# Mutating a Minibinder Against a Tetratricopeptide Repeat Protein

The surface covered by the binder is a mostly helical face of a tetratricopeptide repeat protein from Gammaproteobacteria. It mixes aromatic and aliphatic side chains with many charged ones. A 71-residue minibinder meets this face with two helices and the loop at its N-terminus.

Target sequence: MKNQQNIQDVMKDWESYTLRADELYHQQQYKSASKTFSKSVDLIEPWLERDEKDANKVMHLFVLSCHNTAHAFSQSGRSKEAEYYYSHAHFRLLSLISRPKRSARIMENALFELKTTLSQLKYFLMAMNKQQLAGNIQEESIRVLRQSYVNYVEDVFTV

Starting binder sequence: MRRLSGSEEEEIMLEDGIEFIRRLSERYGDDPDARELIRNYVRELRERYKDRPELLEAVAKRYGVDLEEFE

Backbone model:
């Protein structure tokens, strides 16, 4: 039996987990903080696919929770897990804009969030002395962005 | 953009992760740093879907991705 949630209930739960994780983070309990932040990712991520009305906020909360989780893993010395969450934020959004069915709201919003996710992922990789990978990811991201927006414009403005 | 069931959403999330692995592997598979990033991603996917390993394996097969290559 599901407790059916609407997006407003999910956002309240998201805030609760985030506040608890932030308190753990300030107490330097980074392992517990990262685990609790990751629950906020699990809460919000399914909603990326669902509600166009709140899509902008859902996208922002997803990115924020991924980055909070990655920061907490990094602070605990778990760089492999941090790398995953920085990558997840970025490539999940790239997937959203690459779909054949593209909402105008998603396409208009995603550039702002993708600028942030690319920047954070690159910064992390460069700090780990992985400059070649950071460059390759930027090139791949620009390729995907270009093709996705060309396809979107063609769908909207040509027959 | 349509409402999805929880099961459908889980599959879409997994498909996105597997497609990312496939794309990065195909273009940058010779880069040791890229292989490490993929390995980290596979490890997290196995943990996230540890209660549903058949779903993970089915999607990986559908996309032609050998997850064991990245262990």
């Amino acid at each position: 039996m599901k407790n059916q949630q609407n997006i407003q209930d999910v956002m309240k739960d998201w805030e609760s987990y985030t506040l608890r994780a932030d308190e753990l983070y300030h107490q330097q309990q980074y392992k517990s903080a990262s685990k609790t932040f990751s629950k906020s990712v699990d809460l919000i991520e399914p909603w990326l696919e669902r509600d166009e009305k709140d899509a902008n906020k859902v996208m922002h909360l997803f990115v924020l929770s991924c980055h909070n989780t990655a920061h907490a893993f990094s602070q605990s010395g778990r760089s492999k897990e941090a790398e995953y969450y920085y990558s997840h934020a970025h490539f999940r959004l790239l997937s959203l804009i690459s779909r054949p069915k593209r909402s105008a709201r998603i396409m208009e919003n995603a550039l702002f969030e993708l600028k942030t996710t690319l920047s954070q992922l690159k910064y992390f990789l460069m700090a780990m002395n992985k400059q070649q990978l950071a460059g390759n990811i930027q090139e791949e991201s620009i390729r995907v962005l270009r093709q996705s927006y060309v396809n979107y414009v063609e769908d909207v403005f040509t027959v | 953009m349509r409402r999805l069931s929880g099961s459908e959403e889980e599959e879409i999330m997994l498909e996105d992760g597997i497609e990312f692995i496939r794309r990065l592997s195909e273009r940058y598979g010779d880069d040791p740093d890229a292989r490490e990033l993929i390995r980290n991603y596979v490890r997290e996917l196995r943990e996230r879907y540890k209660d549903r390993p058949e779903l993970l394996e089915a999607v990986a097969k559908r996309y032609g991705v050998d997850l064991e290559e990245f262990e």

The structures that follow and their effects on binding are all computed, and none has been tested by experiment. Each step makes one mutation in the template, the best design so far, and compares the variant with it.

Step 1. With glutamine in place of Ser5 on the binder, predicted affinity about matches the template's. Serine, in the N-terminal loop, only grazes the target's Arg50, and glutamine has an equally faint touch with the target's Lys2 and Asn3. The binder's Met13 also loses its packing on the target's Pro46, at no evident cost. The template is unchanged.

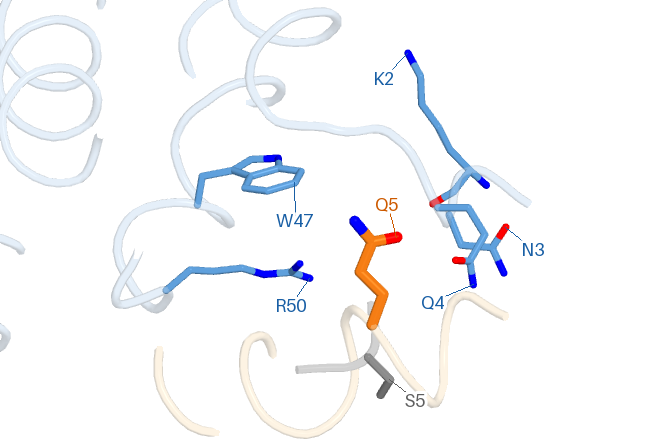
Glutamine in place of binder Ser5 near target Lys2, Asn3 and Arg50, with the old side chain gray, the new one orange and target residues blue. Only one of the repeated predictions is pictured each time, with dashes for its possible hydrogen bonds; the discussion ignores those that don't recur across predictions.

Step 2. For glutamine in place of Arg27, the predicted verdict on binding is strongly unfavorable. In the template this arginine, on the first helix, forms a salt bridge with the target's Glu140 and lies against the target's Arg143 despite their like charges. The variant cannot be placed on the target with confidence. Glutamine is shorter and uncharged, so loss of the salt bridge is a likely cause. Arg27 stays.

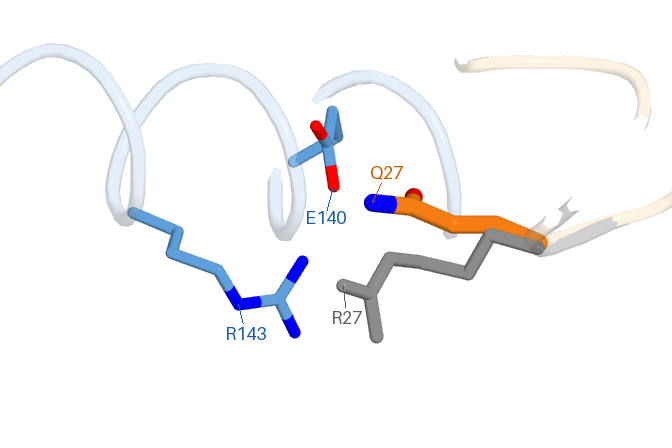
Glutamine in place of binder Arg27, laid onto the template's pose, with target Glu140 and Arg143.

Step 3. Lysine in place of Arg43 is expected to make the binder's hold neither tighter nor looser. The arginine, on the second helix, sits close to the like charge of the target's Lys80, whereas lysine makes no lasting contact. Any repulsion relieved is apparently too small to matter, and the mutation is not kept.

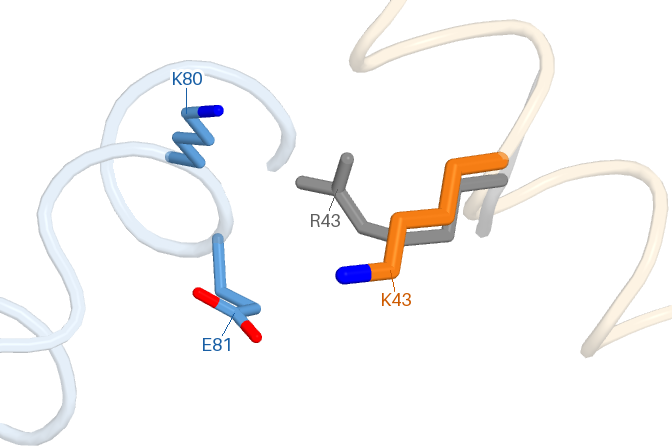
Lysine in place of binder Arg43, with target Lys80 and Glu81.

Step 4. The model suggests that tyrosine in place of Glu36 leaves affinity far lower than before. Glutamate at this second-helix position only skims the target's Lys80, Glu83 and Lys130, yet the tyrosine variant has no reliable bound arrangement. A bulky ring may fit poorly among these charged side chains, although the contacts do not establish this. The template keeps Glu36.

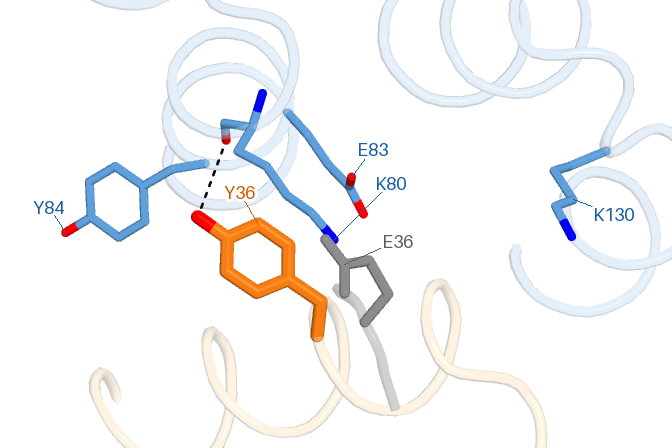
Tyrosine in place of binder Glu36, with target Lys80, Glu83, Tyr84 and Lys130.

Step 5. With isoleucine in place of Arg2, computed affinity is about level with the template's. The arginine has no steady partner on the target. Isoleucine hydrogen-bonds to the target's Arg50, but through its backbone, so the bond makes no use of the new side chain. Meanwhile the binder's Ile12 stops packing on the target's Glu49. The variant is set aside.

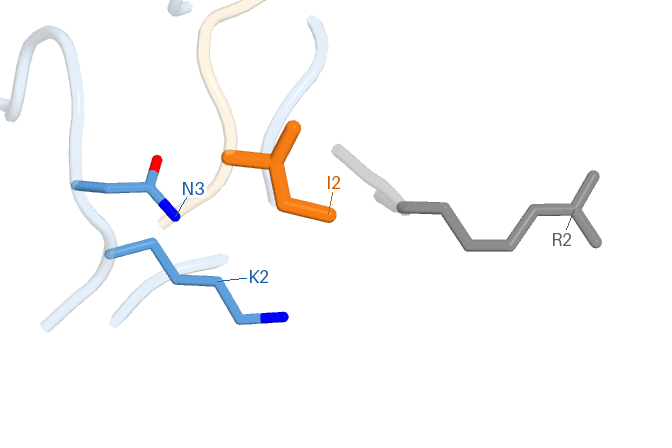
Isoleucine in place of binder Arg2 near target Lys2 and Asn3, with the old binder laid onto the new pose.

Step 6. For glycine in place of Asp31, the modeled verdict is strongly unfavorable. The aspartate lies in the loop between the first two helices and only brushes the target's Gln132, Leu133 and Asn136. With glycine, the placement of the binder becomes uncertain. Such light contacts hardly explain the loss, but glycine makes a backbone more flexible, and the aspartate may help shape the turn into the second helix. Asp31 is retained.

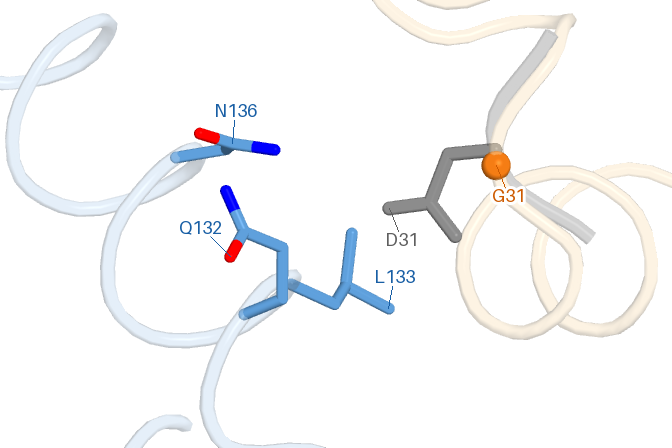
Glycine in place of binder Asp31, laid onto the template's pose, with target Gln132, Leu133 and Asn136.

Step 7. Lysine in place of Ser5 leaves the predicted hold essentially as it was. Like serine, lysine scarcely reaches the target's Arg50. A salt bridge appears elsewhere, between the binder's Arg48 and the target's Asp42, without a clear benefit. The starting design remains the template.

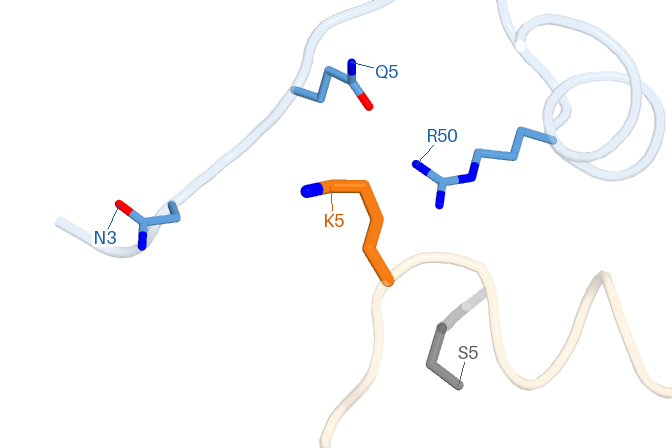
Lysine in place of binder Ser5 near target Asn3, Gln5 and Arg50, with the old binder laid onto the new pose.

Step 8. The model suggests that histidine in place of Tyr41 leaves affinity far higher than before. Tyrosine, on the second helix, packs against the target's Tyr84, Ser87 and His88 and hydrogen-bonds to His88. Histidine keeps that packing but bonds to Ser87 instead, and the binder's Leu37 now rests on Ser87 too. The smaller ring, which carries its polar atoms nearer the backbone, probably lets the helix seat more snugly. This variant becomes the template.

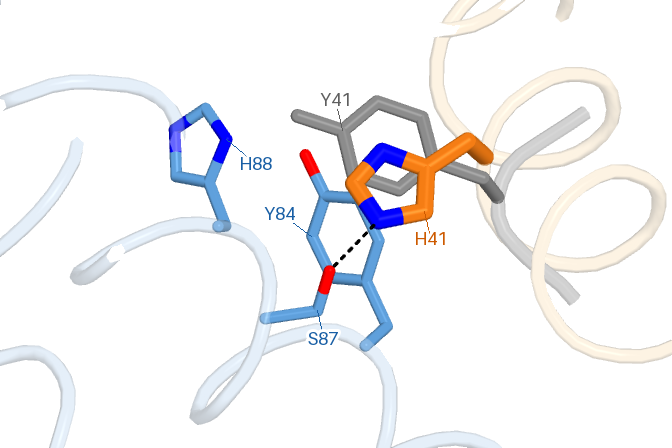
Histidine in place of binder Tyr41, with target Tyr84, Ser87 and His88.

Step 9. With arginine in place of Asn40, predicted affinity decreases relative to the new template. Asparagine, next to His41, packs on the target's Lys80 and hydrogen-bonds both to that residue's backbone and to the target's Glu83. Arginine gives up these contacts and lies against the target's Tyr84. Although a positive charge might seem suited to Glu83, no salt bridge forms, and the short amide appears to match the spacing better. Asn40 stays.

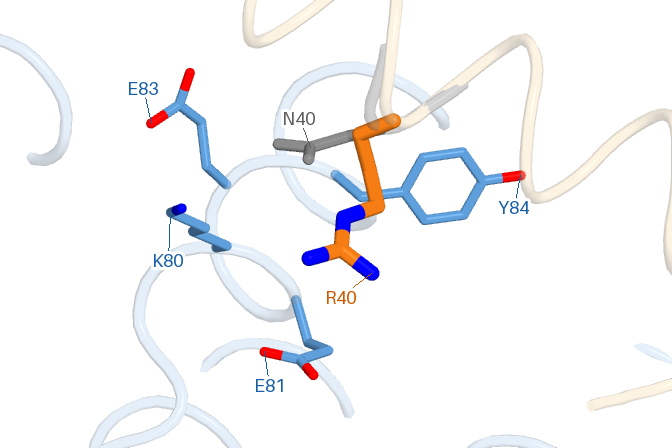
Arginine in place of binder Asn40, with target Lys80, Glu81, Glu83 and Tyr84.

Step 10. For phenylalanine in place of Leu24, the computed verdict is favorable. Leucine, on the first helix, makes no consistent contact with the target. The larger ring reaches the target's Phe91, Leu133 and Ile137, and covering this hydrophobic patch is the likely source of the gain. Hydrogen bonds also appear from the backbone of the binder's Leu4 to the target's Arg50, and from the binder's Asp16 to the target's Ser95. The template now carries both Phe24 and His41.

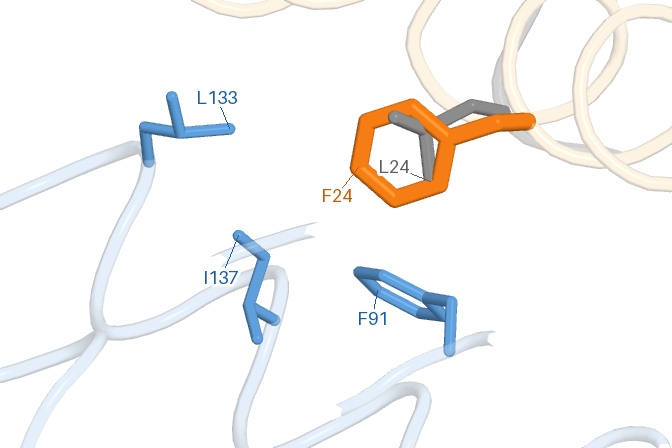
Phenylalanine in place of binder Leu24, with target Phe91, Leu133 and Ile137.

Step 11. Arginine in place of Ile12 is predicted neither to tighten nor to loosen the hold. Both residues pack from the first helix onto the target's Glu49. Arginine also reaches the target's Arg99, but this brings like charges together, and the backbone bond from the binder's Leu4 to the target's Arg50 is lost. Gains and losses may cancel, and Ile12 is kept.

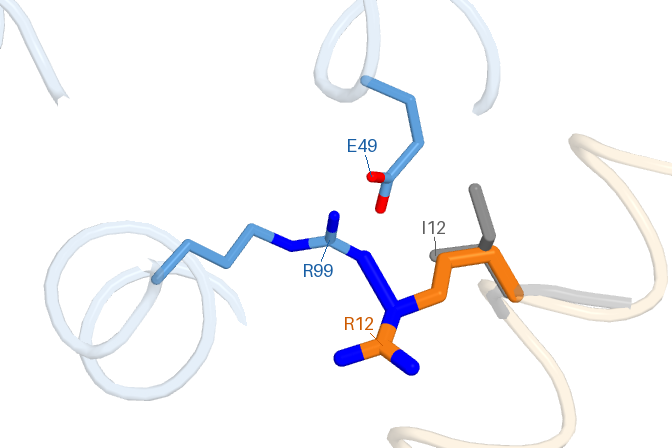
Arginine in place of binder Ile12, with target Glu49 and Arg99.

Step 12. The model suggests that phenylalanine in place of Gly6 leaves affinity about where it was. Glycine, at the start of the first helix, has no stable contact, while the ring packs on the target's Pro46. The binder's Asp31 also gains a hydrogen bond to the target's Asn136. A ring at this edge of the site presumably buries less hydrophobic surface than Phe24 does. It is not carried forward.

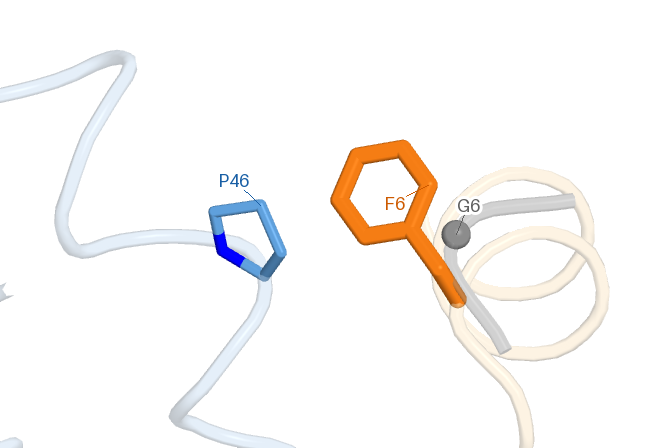
Phenylalanine in place of binder Gly6, with target Pro46.

Step 13. With asparagine in place of Arg3, modeled affinity is roughly equal to the template's. The arginine has no regular partner, whereas asparagine hydrogen-bonds to the backbone of the target's Asn3 and Gln5 and packs on its Gln4. The bond from the binder's Asp31 to the target's Asn136 appears again. Contacts between chain ends, which are often mobile and wet, may be worth little. The template stands.

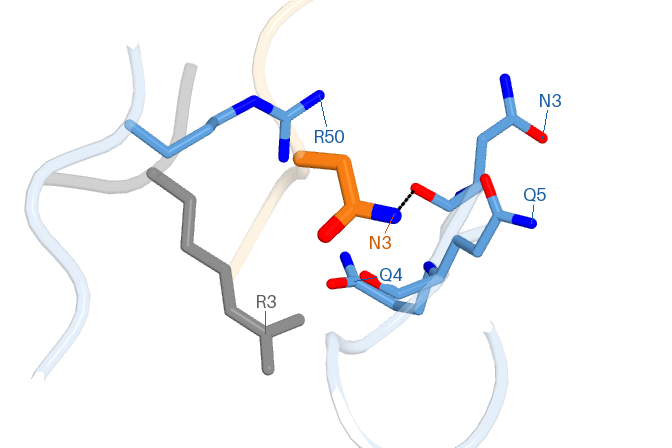
Asparagine in place of binder Arg3 near target Asn3, Gln4, Gln5 and Arg50, with the old binder laid onto the new pose.

Step 14. For lysine in place of Arg3, the predicted verdict is neutral. The charge is conserved, and neither side chain settles against the target. The binder's Asp31 once more bonds to the target's Asn136. Since that bond recurs with unrelated mutations, it probably reflects a small variation in the modeled pose. Lysine is not adopted.

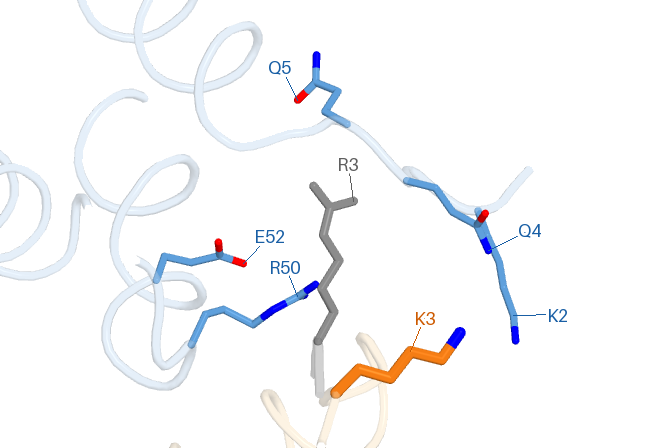
Lysine in place of binder Arg3, with target Lys2, Gln4, Gln5, Arg50 and Glu52.

Step 15. Aspartate in place of Glu36 has no clear effect on the computed hold. Where glutamate makes only glancing contact, aspartate forms salt bridges with the target's Lys80 and Lys130, but it also approaches the like charge of the target's Glu83. The binder's Asp31 gains its bond to the target's Asn136, while the binder's Asn40 and Leu4 lose theirs to the target's Glu83 and Arg50, respectively. The salt bridges may merely offset these costs, and Glu36 remains.

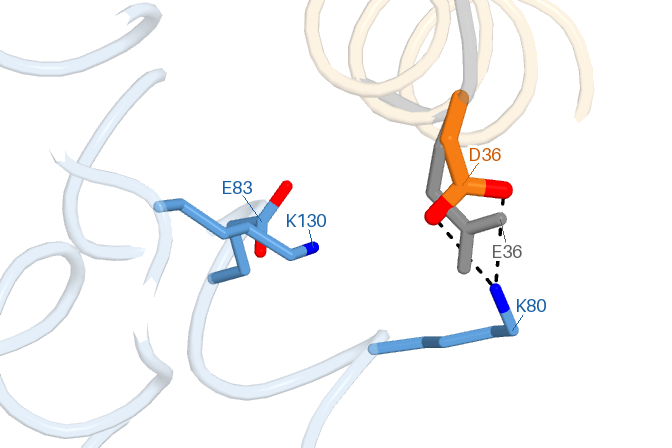
Aspartate in place of binder Glu36, with target Lys80, Glu83 and Lys130.

Step 16. The model suggests that tryptophan in place of Tyr28 leaves affinity much as before. Both rings pack from the first helix on the target's Asn136 and Glu140, but only tyrosine hydrogen-bonds to the backbone of Asn136. With tryptophan, the binder's Phe24 also comes off the target's Leu133, and the binder's Arg27 off the target's Arg143. The broader ring may compensate, though the contacts do not show how. Tyr28 is kept.

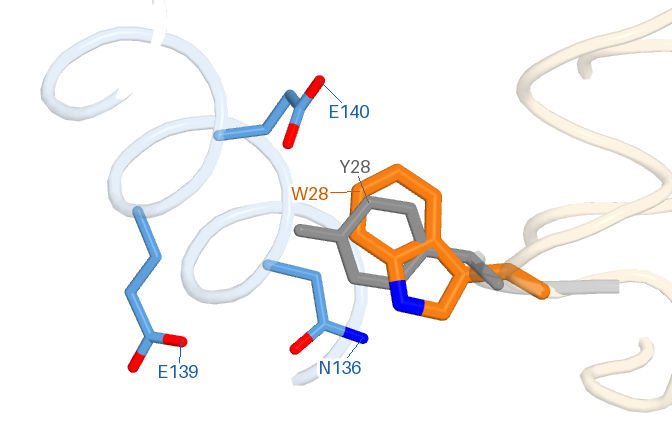
Tryptophan in place of binder Tyr28, with target Asn136, Glu139 and Glu140.

Step 17. With alanine in place of Glu36, predicted affinity stays close to the template's. Alanine gives up glutamate's faint contacts, while the binder's Tyr28 and Asp31 gain hydrogen bonds to the target's Glu139 and Asn136, respectively. Position 36 evidently needs no charge, which suggests that tyrosine's trouble in the earlier template was its bulk. The template is unchanged.

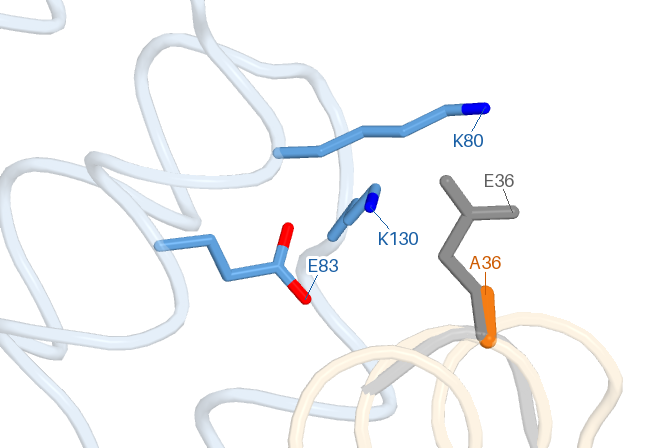
Alanine in place of binder Glu36, with target Lys80, Glu83 and Lys130.

Step 18. For valine in place of Arg3, the expected verdict is neutral. Neither residue engages the target steadily. Charged, polar and hydrophobic side chains all fare alike here, as would be expected of an exposed loop position. Valine is not kept.

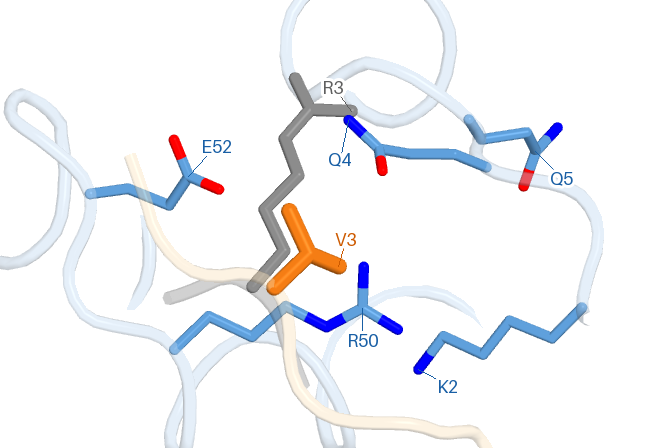
Valine in place of binder Arg3, with target Lys2, Gln4, Gln5, Arg50 and Glu52.

The best design overall is the template from step 10, with histidine in place of Tyr41 and phenylalanine in place of Leu24. It is predicted to bind far better than the starting design, and its interface is modeled with confidence.

Final binder sequence: MRRLSGSEEEEIMLEDGIEFIRRFSERYGDDPDARELIRNHVRELRERYKDRPELLEAVAKRYGVDLEEFE

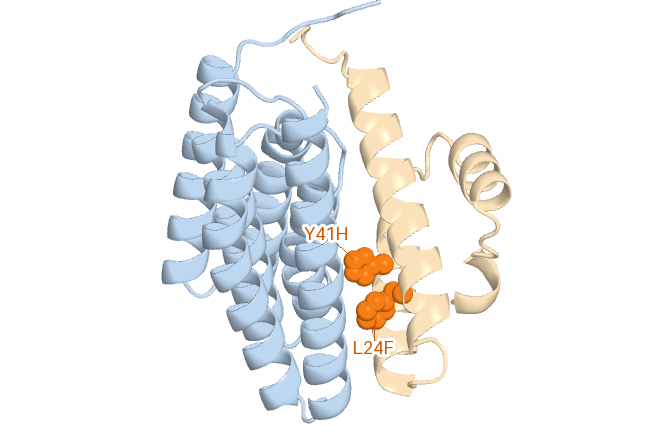
The whole final complex, with the target pale blue, the binder pale orange and the side chains that differ from the start as orange spheres.

Against this target, the predictions favor a compact polar ring at binder position 41, where histidine packs on the target's Tyr84 and bonds to its Ser87, and a large hydrophobic ring at 24, covering the target's Phe91, Leu133 and Ile137. They also favor arginine at 27 opposite the target's Glu140, a short amide at 40 beside the target's Lys80 and Glu83, and aspartate in the loop at 31. Either tyrosine or tryptophan serves at 28.

In the final model, the binder's Phe20 and Leu37 add packing, and its Glu9 and Asp16 pair with the target's Arg50, Arg92 and Arg99, although no mutation tests these positions. The mutations tried at binder positions 2, 3, 5, 6, 12 and 43 make little predicted difference, even when they add contacts. The predictions weigh against removing the positive charge at 27, introducing glycine at 31, placing a bulky ring at 36, or lengthening the side chain at 40 to arginine.